Student: The target is bacterial small ribosomal subunit protein uS19: MAEKEIFVEPKLLKRITNMNEKGEKFLIKTWSRRSSVIQEMVGHTIAVYNGRIHVPVYVTRDMTGHKLGEFAPTRTFRGHGSKSKERSKAQK

The starting nanobody, numbered sequentially along its chain, is: QLQLVESGGGLVQAGGSMRLSCAASGTIENALTGWHRQAPGKQRELVARIQYRFPYYDDSVKGRFTISRDNTKNTVYLQMNSLKVEDTAVYYCAALYADEEEEDELKEYWGQGTQVTVSS

Tutor: Nothing here is measured in a lab; the structures and the effect of each change come from a prediction model.

Student: What happens with p.Asn30Ala, p.Leu96Ile and p.Asp104Gly in the binder?

Tutor: Predicted affinity decreases, so the starting design remains our template. Ala30 still meets target Ile53, but Ile96 only grazes target Pro56, and Gly104 loses a backbone hydrogen bond to target Lys29. The binder shifts, forming other hydrogen bonds but losing its Glu100 salt bridge to target Arg52.

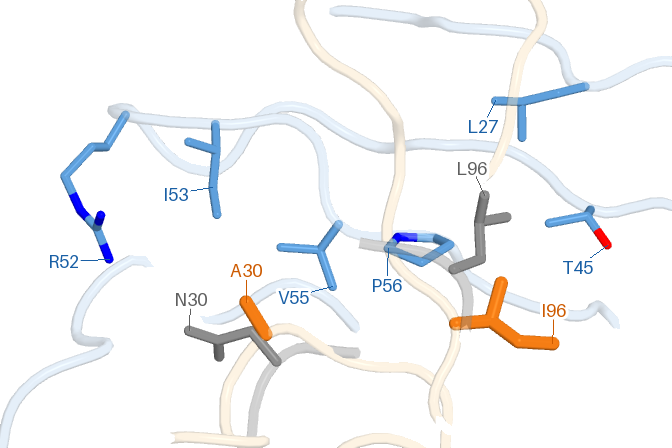
Swaps p.Asn30Ala and p.Leu96Ile near target Ile53 and Pro56, with old side chains gray, new ones orange and target residues blue. Here and below, any dashes link polar atoms that lie close in one sampled model; the text follows the consensus of the predictions, so the two can differ.

Student: And p.Phe54Trp, p.Tyr56His and p.Asp104Glu?

Tutor: Predicted affinity increases, and this variant becomes the template. In a shifted pose, Trp54 in CDR2 lies against target Glu70, Phe71 and Pro73, where phenylalanine meets Met63 and Phe71. His56 keeps target Tyr58 and Thr60 as partners. In CDR3, Glu104 trades the bond to target Lys29 for a salt bridge with Arg15 and contact with Phe26. A broader ring and a longer acid may both help, though neither is tested alone.

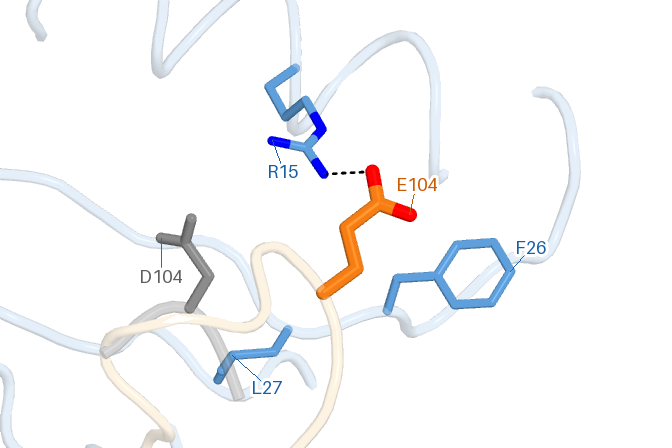
Swap p.Asp104Glu near target Arg15, Phe26 and Leu27, with the old binder laid onto the new pose.

Student: What about p.Tyr52Asp, p.Leu96Ser and p.Tyr97Met?

Tutor: Predicted affinity is about the same, so the template stays. Asp52 touches target Pro73 as tyrosine does. Binder positions 96 and 97 only skim target Pro56 either way, which may explain their tolerance.

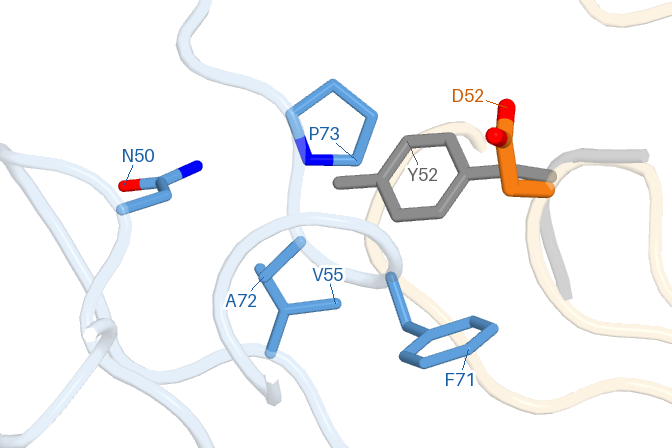
Swap p.Tyr52Asp near target Val55 and Pro73.

Student: How do p.Gln51Phe, p.Glu104Gln and p.Glu105Arg fare?

Tutor: Predicted affinity decreases sharply, and no reliable binding arrangement emerges. In the template, Gln51 rests on target Val57 and hydrogen-bonds to the backbone of Phe71. A phenyl ring cannot make that bond, and neutral Gln104 cannot form a salt bridge with target Arg15, but these explanations are only inferences.

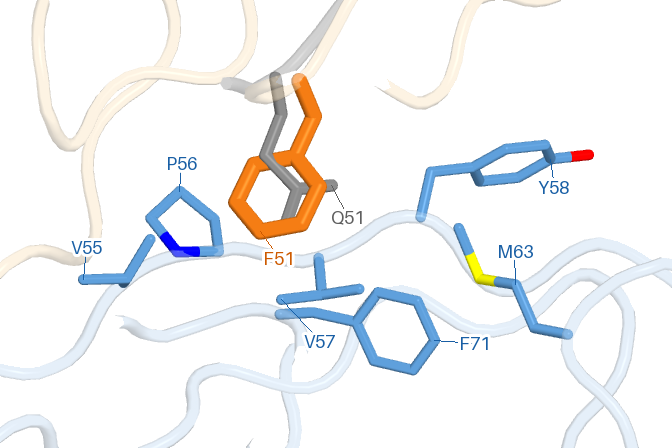
Swap p.Gln51Phe near target Val57 and Phe71.

Student: Suppose the swaps are p.Glu29Thr, p.Gln51Val and p.Glu104Val.

Tutor: There is a large decrease in predicted affinity. Thr29 and Val104 give up salt bridges to target Arg75 and Arg15, respectively, while Val51 loses the contact with target Val57 and the bond to Phe71. Removing these polar links together is probably costly.

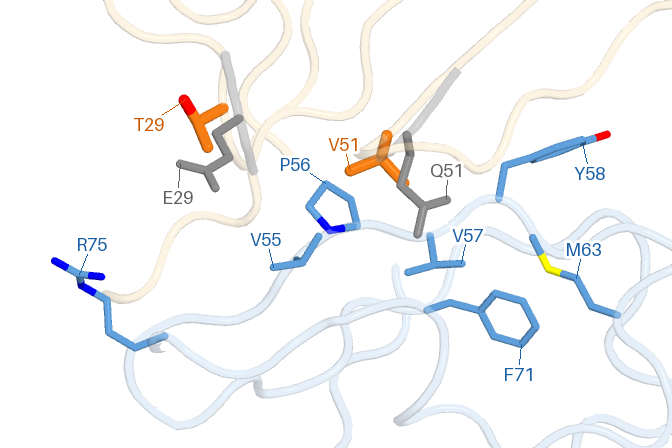
Swaps p.Gln51Val and p.Glu29Thr near target Val57, Phe71 and Arg75.

Student: What do p.Asn30Leu, p.Tyr97Phe and p.Glu102Arg do?

Tutor: They leave predicted affinity essentially unchanged and are not kept. Leu30 retains target Ile53 and Val55 and adds Pro73, while Phe97 stays peripheral. Binder position 102 keeps its backbone hydrogen bond to target Lys29, a type of bond that can survive a charge reversal.

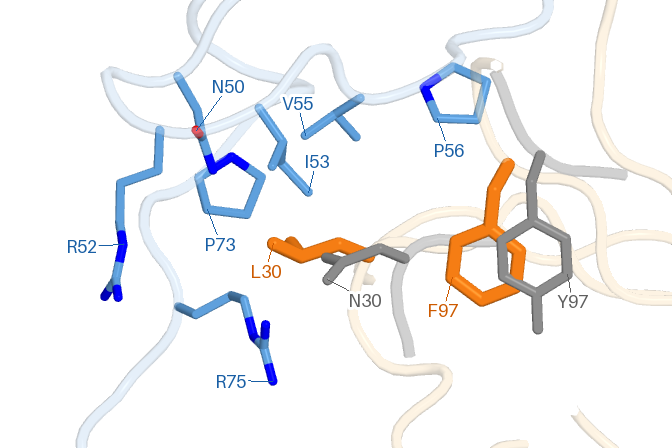
Swaps p.Asn30Leu and p.Tyr97Phe near target Ile53, Val55, Pro56 and Pro73.

Student: And p.Tyr52Phe, p.Trp54Tyr and p.His56Tyr?

Tutor: Predicted affinity decreases greatly. Phe52 and Tyr56 keep the same partners, but Tyr54 exchanges target Glu70 and Pro73 for Met63, while still touching Phe71. Binder Gln51 also loses its bond to the target backbone. Aromatic rings are apparently not interchangeable in this loop.

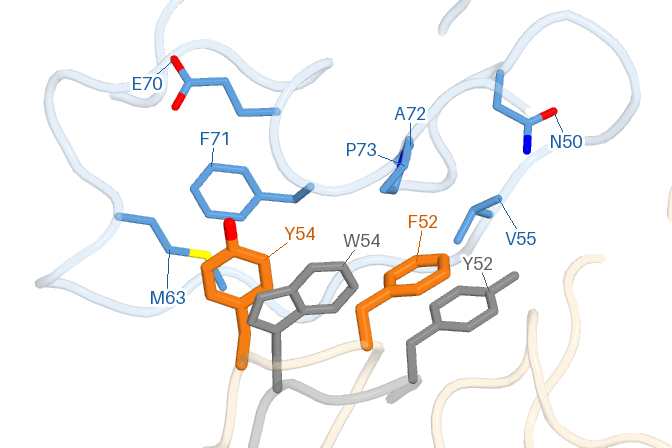
Swaps p.Trp54Tyr and p.Tyr52Phe near target Met63, Glu70, Phe71 and Pro73.

Student: What comes of p.Gln51Thr, p.Tyr97Phe and p.Glu105Arg?

Tutor: This variant increases predicted affinity, and all three swaps enter the template. Thr51 hydrogen-bonds to the backbone of target Pro56, replacing glutamine's contacts with Val57 and Phe71. Phe97 and Arg105, like their predecessors, only brush target Pro56 and Leu27. That makes threonine, with its short reach and its hydroxyl, the likeliest contributor, though its effect is not isolated.

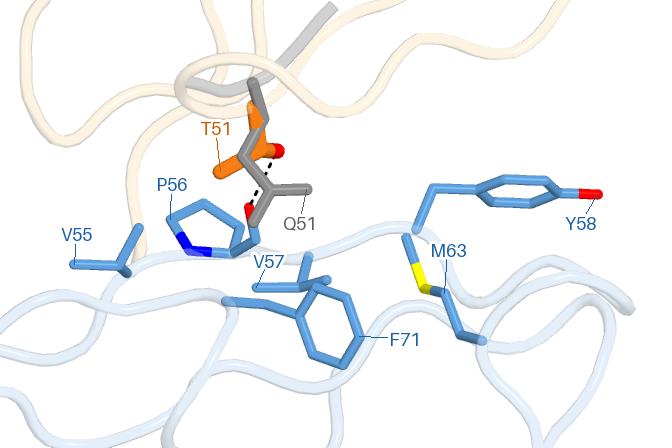
Swap p.Gln51Thr near target Pro56, Val57 and Phe71.

Student: How about p.Trp54Phe, p.His56Tyr and p.Glu100Ser?

Tutor: A decrease in predicted affinity follows. Phe54 still meets target Phe71, Tyr56 still meets target Tyr58 and Thr60, and binder position 100 remains marginal. The contacts do not explain the result, although it fits the earlier preference for tryptophan paired with histidine.

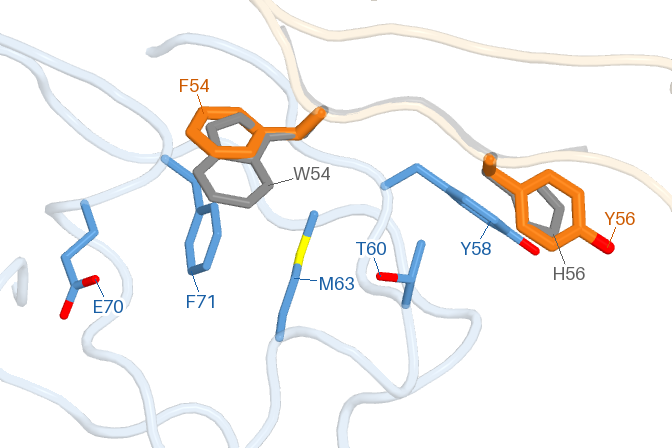
Swaps p.Trp54Phe and p.His56Tyr near target Tyr58, Thr60 and Phe71.

Student: What is the effect of p.Leu32Pro, p.Arg49Tyr and p.Leu96Phe?

Tutor: Predicted affinity decreases steeply, and the binder cannot be placed with confidence. The template's Leu32 and Arg49 lean on target Pro56 and Tyr58, respectively. Proline might distort CDR1, or the new rings might crowd their surroundings.

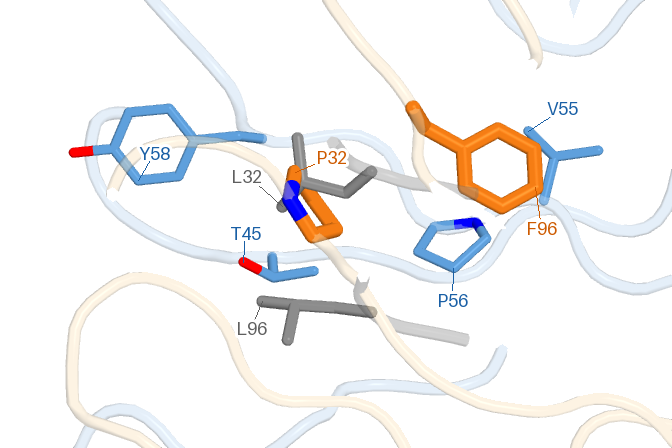
Swaps p.Leu32Pro and p.Leu96Phe near target Pro56 and Tyr58.

Student: And p.Tyr52Arg, p.Phe97Asn and p.Glu100Val?

Tutor: They strongly decrease predicted affinity. Arg52 keeps target Pro73 and adds Phe71, while Asn97 and Val100 lose already faint contacts. The binder shifts: its Thr51 bond moves from target Pro56 to Tyr58, and its Asp99 no longer bonds to target Lys29. Residues with little contact may still help to position the loops.

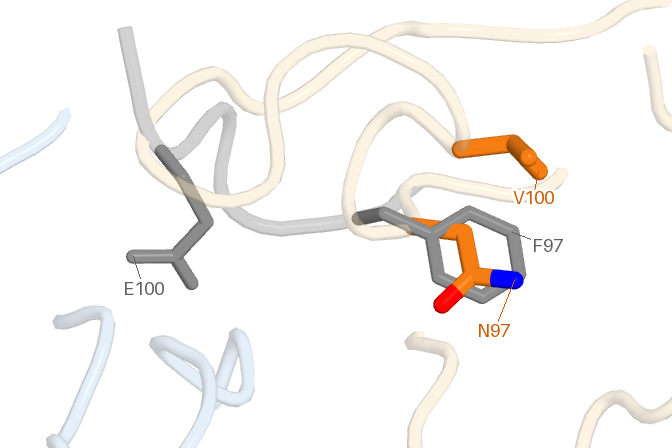
Swaps p.Glu100Val and p.Phe97Asn, with the old binder laid onto the new pose and no target residue close enough to draw.

Student: What about p.Asn30Asp, p.Glu100Asn and p.Glu102Arg?

Tutor: Predicted affinity decreases. Asp30 stays against target Ile53 and Val55 but exchanges a hydrogen bond to Asn50 for a salt bridge with Arg52. The light contacts of binder positions 100 and 102 thin further. A new salt bridge evidently does not guarantee a net gain.

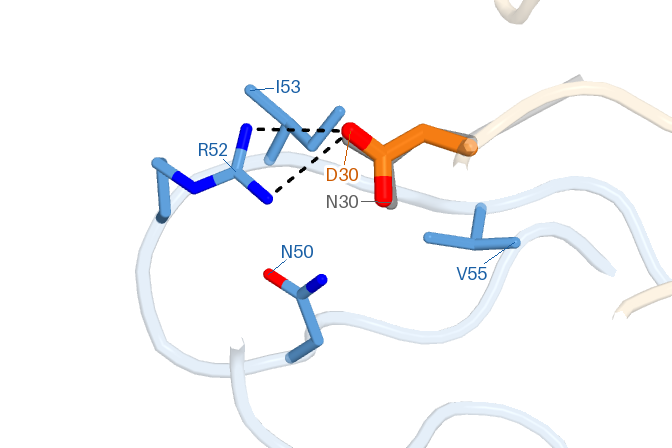
Swap p.Asn30Asp near target Asn50, Arg52, Ile53 and Val55.

Student: How does the variant with p.Asn30Lys, p.Thr51Ile and p.Glu103Asn compare?

Tutor: Its predicted affinity decreases by a wide margin, with no dependable pose to inspect. Isoleucine lacks the threonine hydroxyl that can bond to target Pro56, and Lys30 may be unwelcome near target Arg52. The template's Glu103 hardly reaches the target, so its part is unclear.

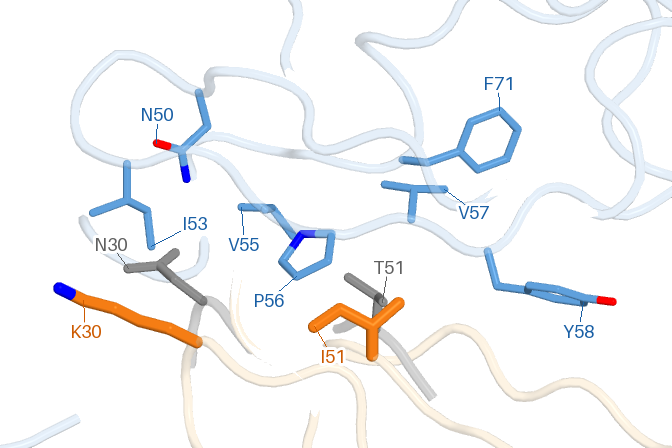
Swaps p.Asn30Lys and p.Thr51Ile near target Asn50, Ile53 and Pro56.

Student: And p.Asp99Asn, p.Glu100Ala and p.Leu106Gly?

Tutor: Predicted affinity holds roughly steady, and the template is retained. Asn99 preserves the backbone hydrogen bond to target Lys29, and Ala100 stays at the fringe. Gly106 gives up leucine's packing against target Leu27 and Pro56. New contacts may compensate: binder Tyr52 reaches target Val55 and Ala72, and binder Leu96 settles on target Pro56.

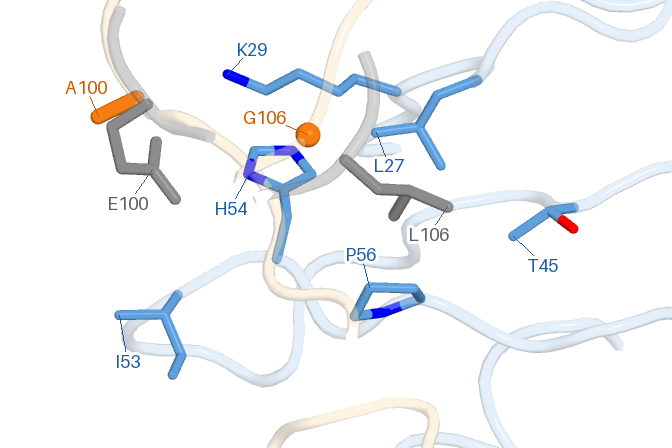
Swaps p.Glu100Ala and p.Leu106Gly near target Leu27, Lys29 and Pro56.

Student: What happens with p.Leu96Trp, p.Ala98Leu and p.Glu102Asn?

Tutor: The result is a large decrease in predicted affinity. Trp96 still only grazes target Pro56, Leu98 still meets target His54, and Asn102 has no stable partner. Elsewhere, binder Glu104 loses its salt bridge to target Arg15 and binder Asp99 its bond to target Lys29, although binder Glu103 now pairs with that lysine. The added bulk may rearrange CDR3.

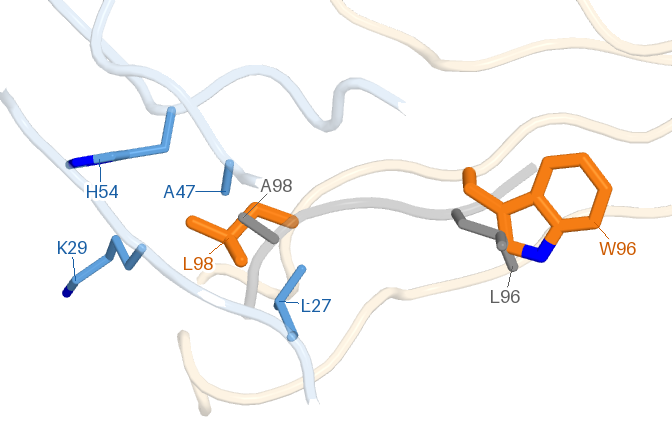
Swaps p.Ala98Leu and p.Leu96Trp near target Leu27, Lys29 and His54.

Student: And p.Asn30Met, p.Glu102Trp and p.Leu106Tyr?

Tutor: Predicted affinity decreases sharply. Met30 loses the hydrogen bond to target Asn50 while reaching Arg75. Tyr106 leaves target Pro56 and bonds to Thr45, and Trp102 gains a backbone hydrogen bond to target Lys29. This mix of gains and losses does not readily explain so large a drop.

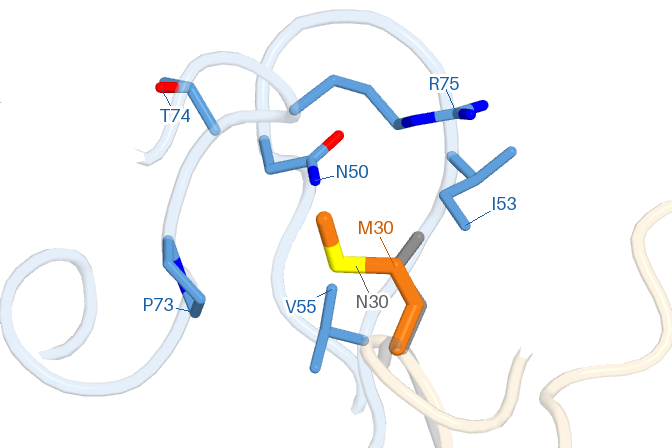
Swap p.Asn30Met near target Asn50, Ile53, Val55 and Arg75.

Student: Which design is best overall?

Tutor: The template carrying p.Gln51Thr, p.Phe54Trp, p.Tyr56His, p.Tyr97Phe, p.Asp104Glu and p.Glu105Arg. Its predicted affinity is far above that of the start, and its interface is modelled with confidence. Its sequence is: QLQLVESGGGLVQAGGSMRLSCAASGTIENALTGWHRQAPGKQRELVARITYRWPHYDDSVKGRFTISRDNTKNTVYLQMNSLKVEDTAVYYCAALFADEEEEERLKEYWGQGTQVTVSS

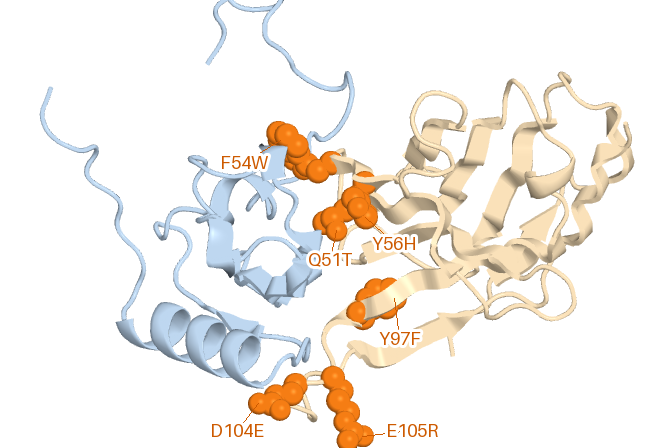
The whole final complex, with the target pale blue, the binder pale orange and side chains that differ from the start as orange spheres.

Student: So what does this target want from a binder?

Tutor: The predictions favor covering the target strand from His54 to Tyr58, using binder Ala98, Leu32 and Arg49, together with small hydrogen-bonding side chains: Thr51 for the backbone of target Pro56 and Asn30 for target Asn50. Leucine at binder position 30 is also tolerated in one combination. They favor Trp54 on target Phe71 paired with His56 on target Tyr58 and Thr60, and the long acidic Glu104 reaching target Arg15. Binder position 99 bonds to target Lys29 as either aspartate or asparagine, while Tyr52 and Leu106 appear replaceable in some settings.

The predictions disfavor variants with a purely hydrophobic residue at binder position 51, an uncharged one at 104, a smaller ring at 54 alongside tyrosine at 56, or an aromatic ring at 96. Because every variant combines swaps, each of these preferences remains an inference.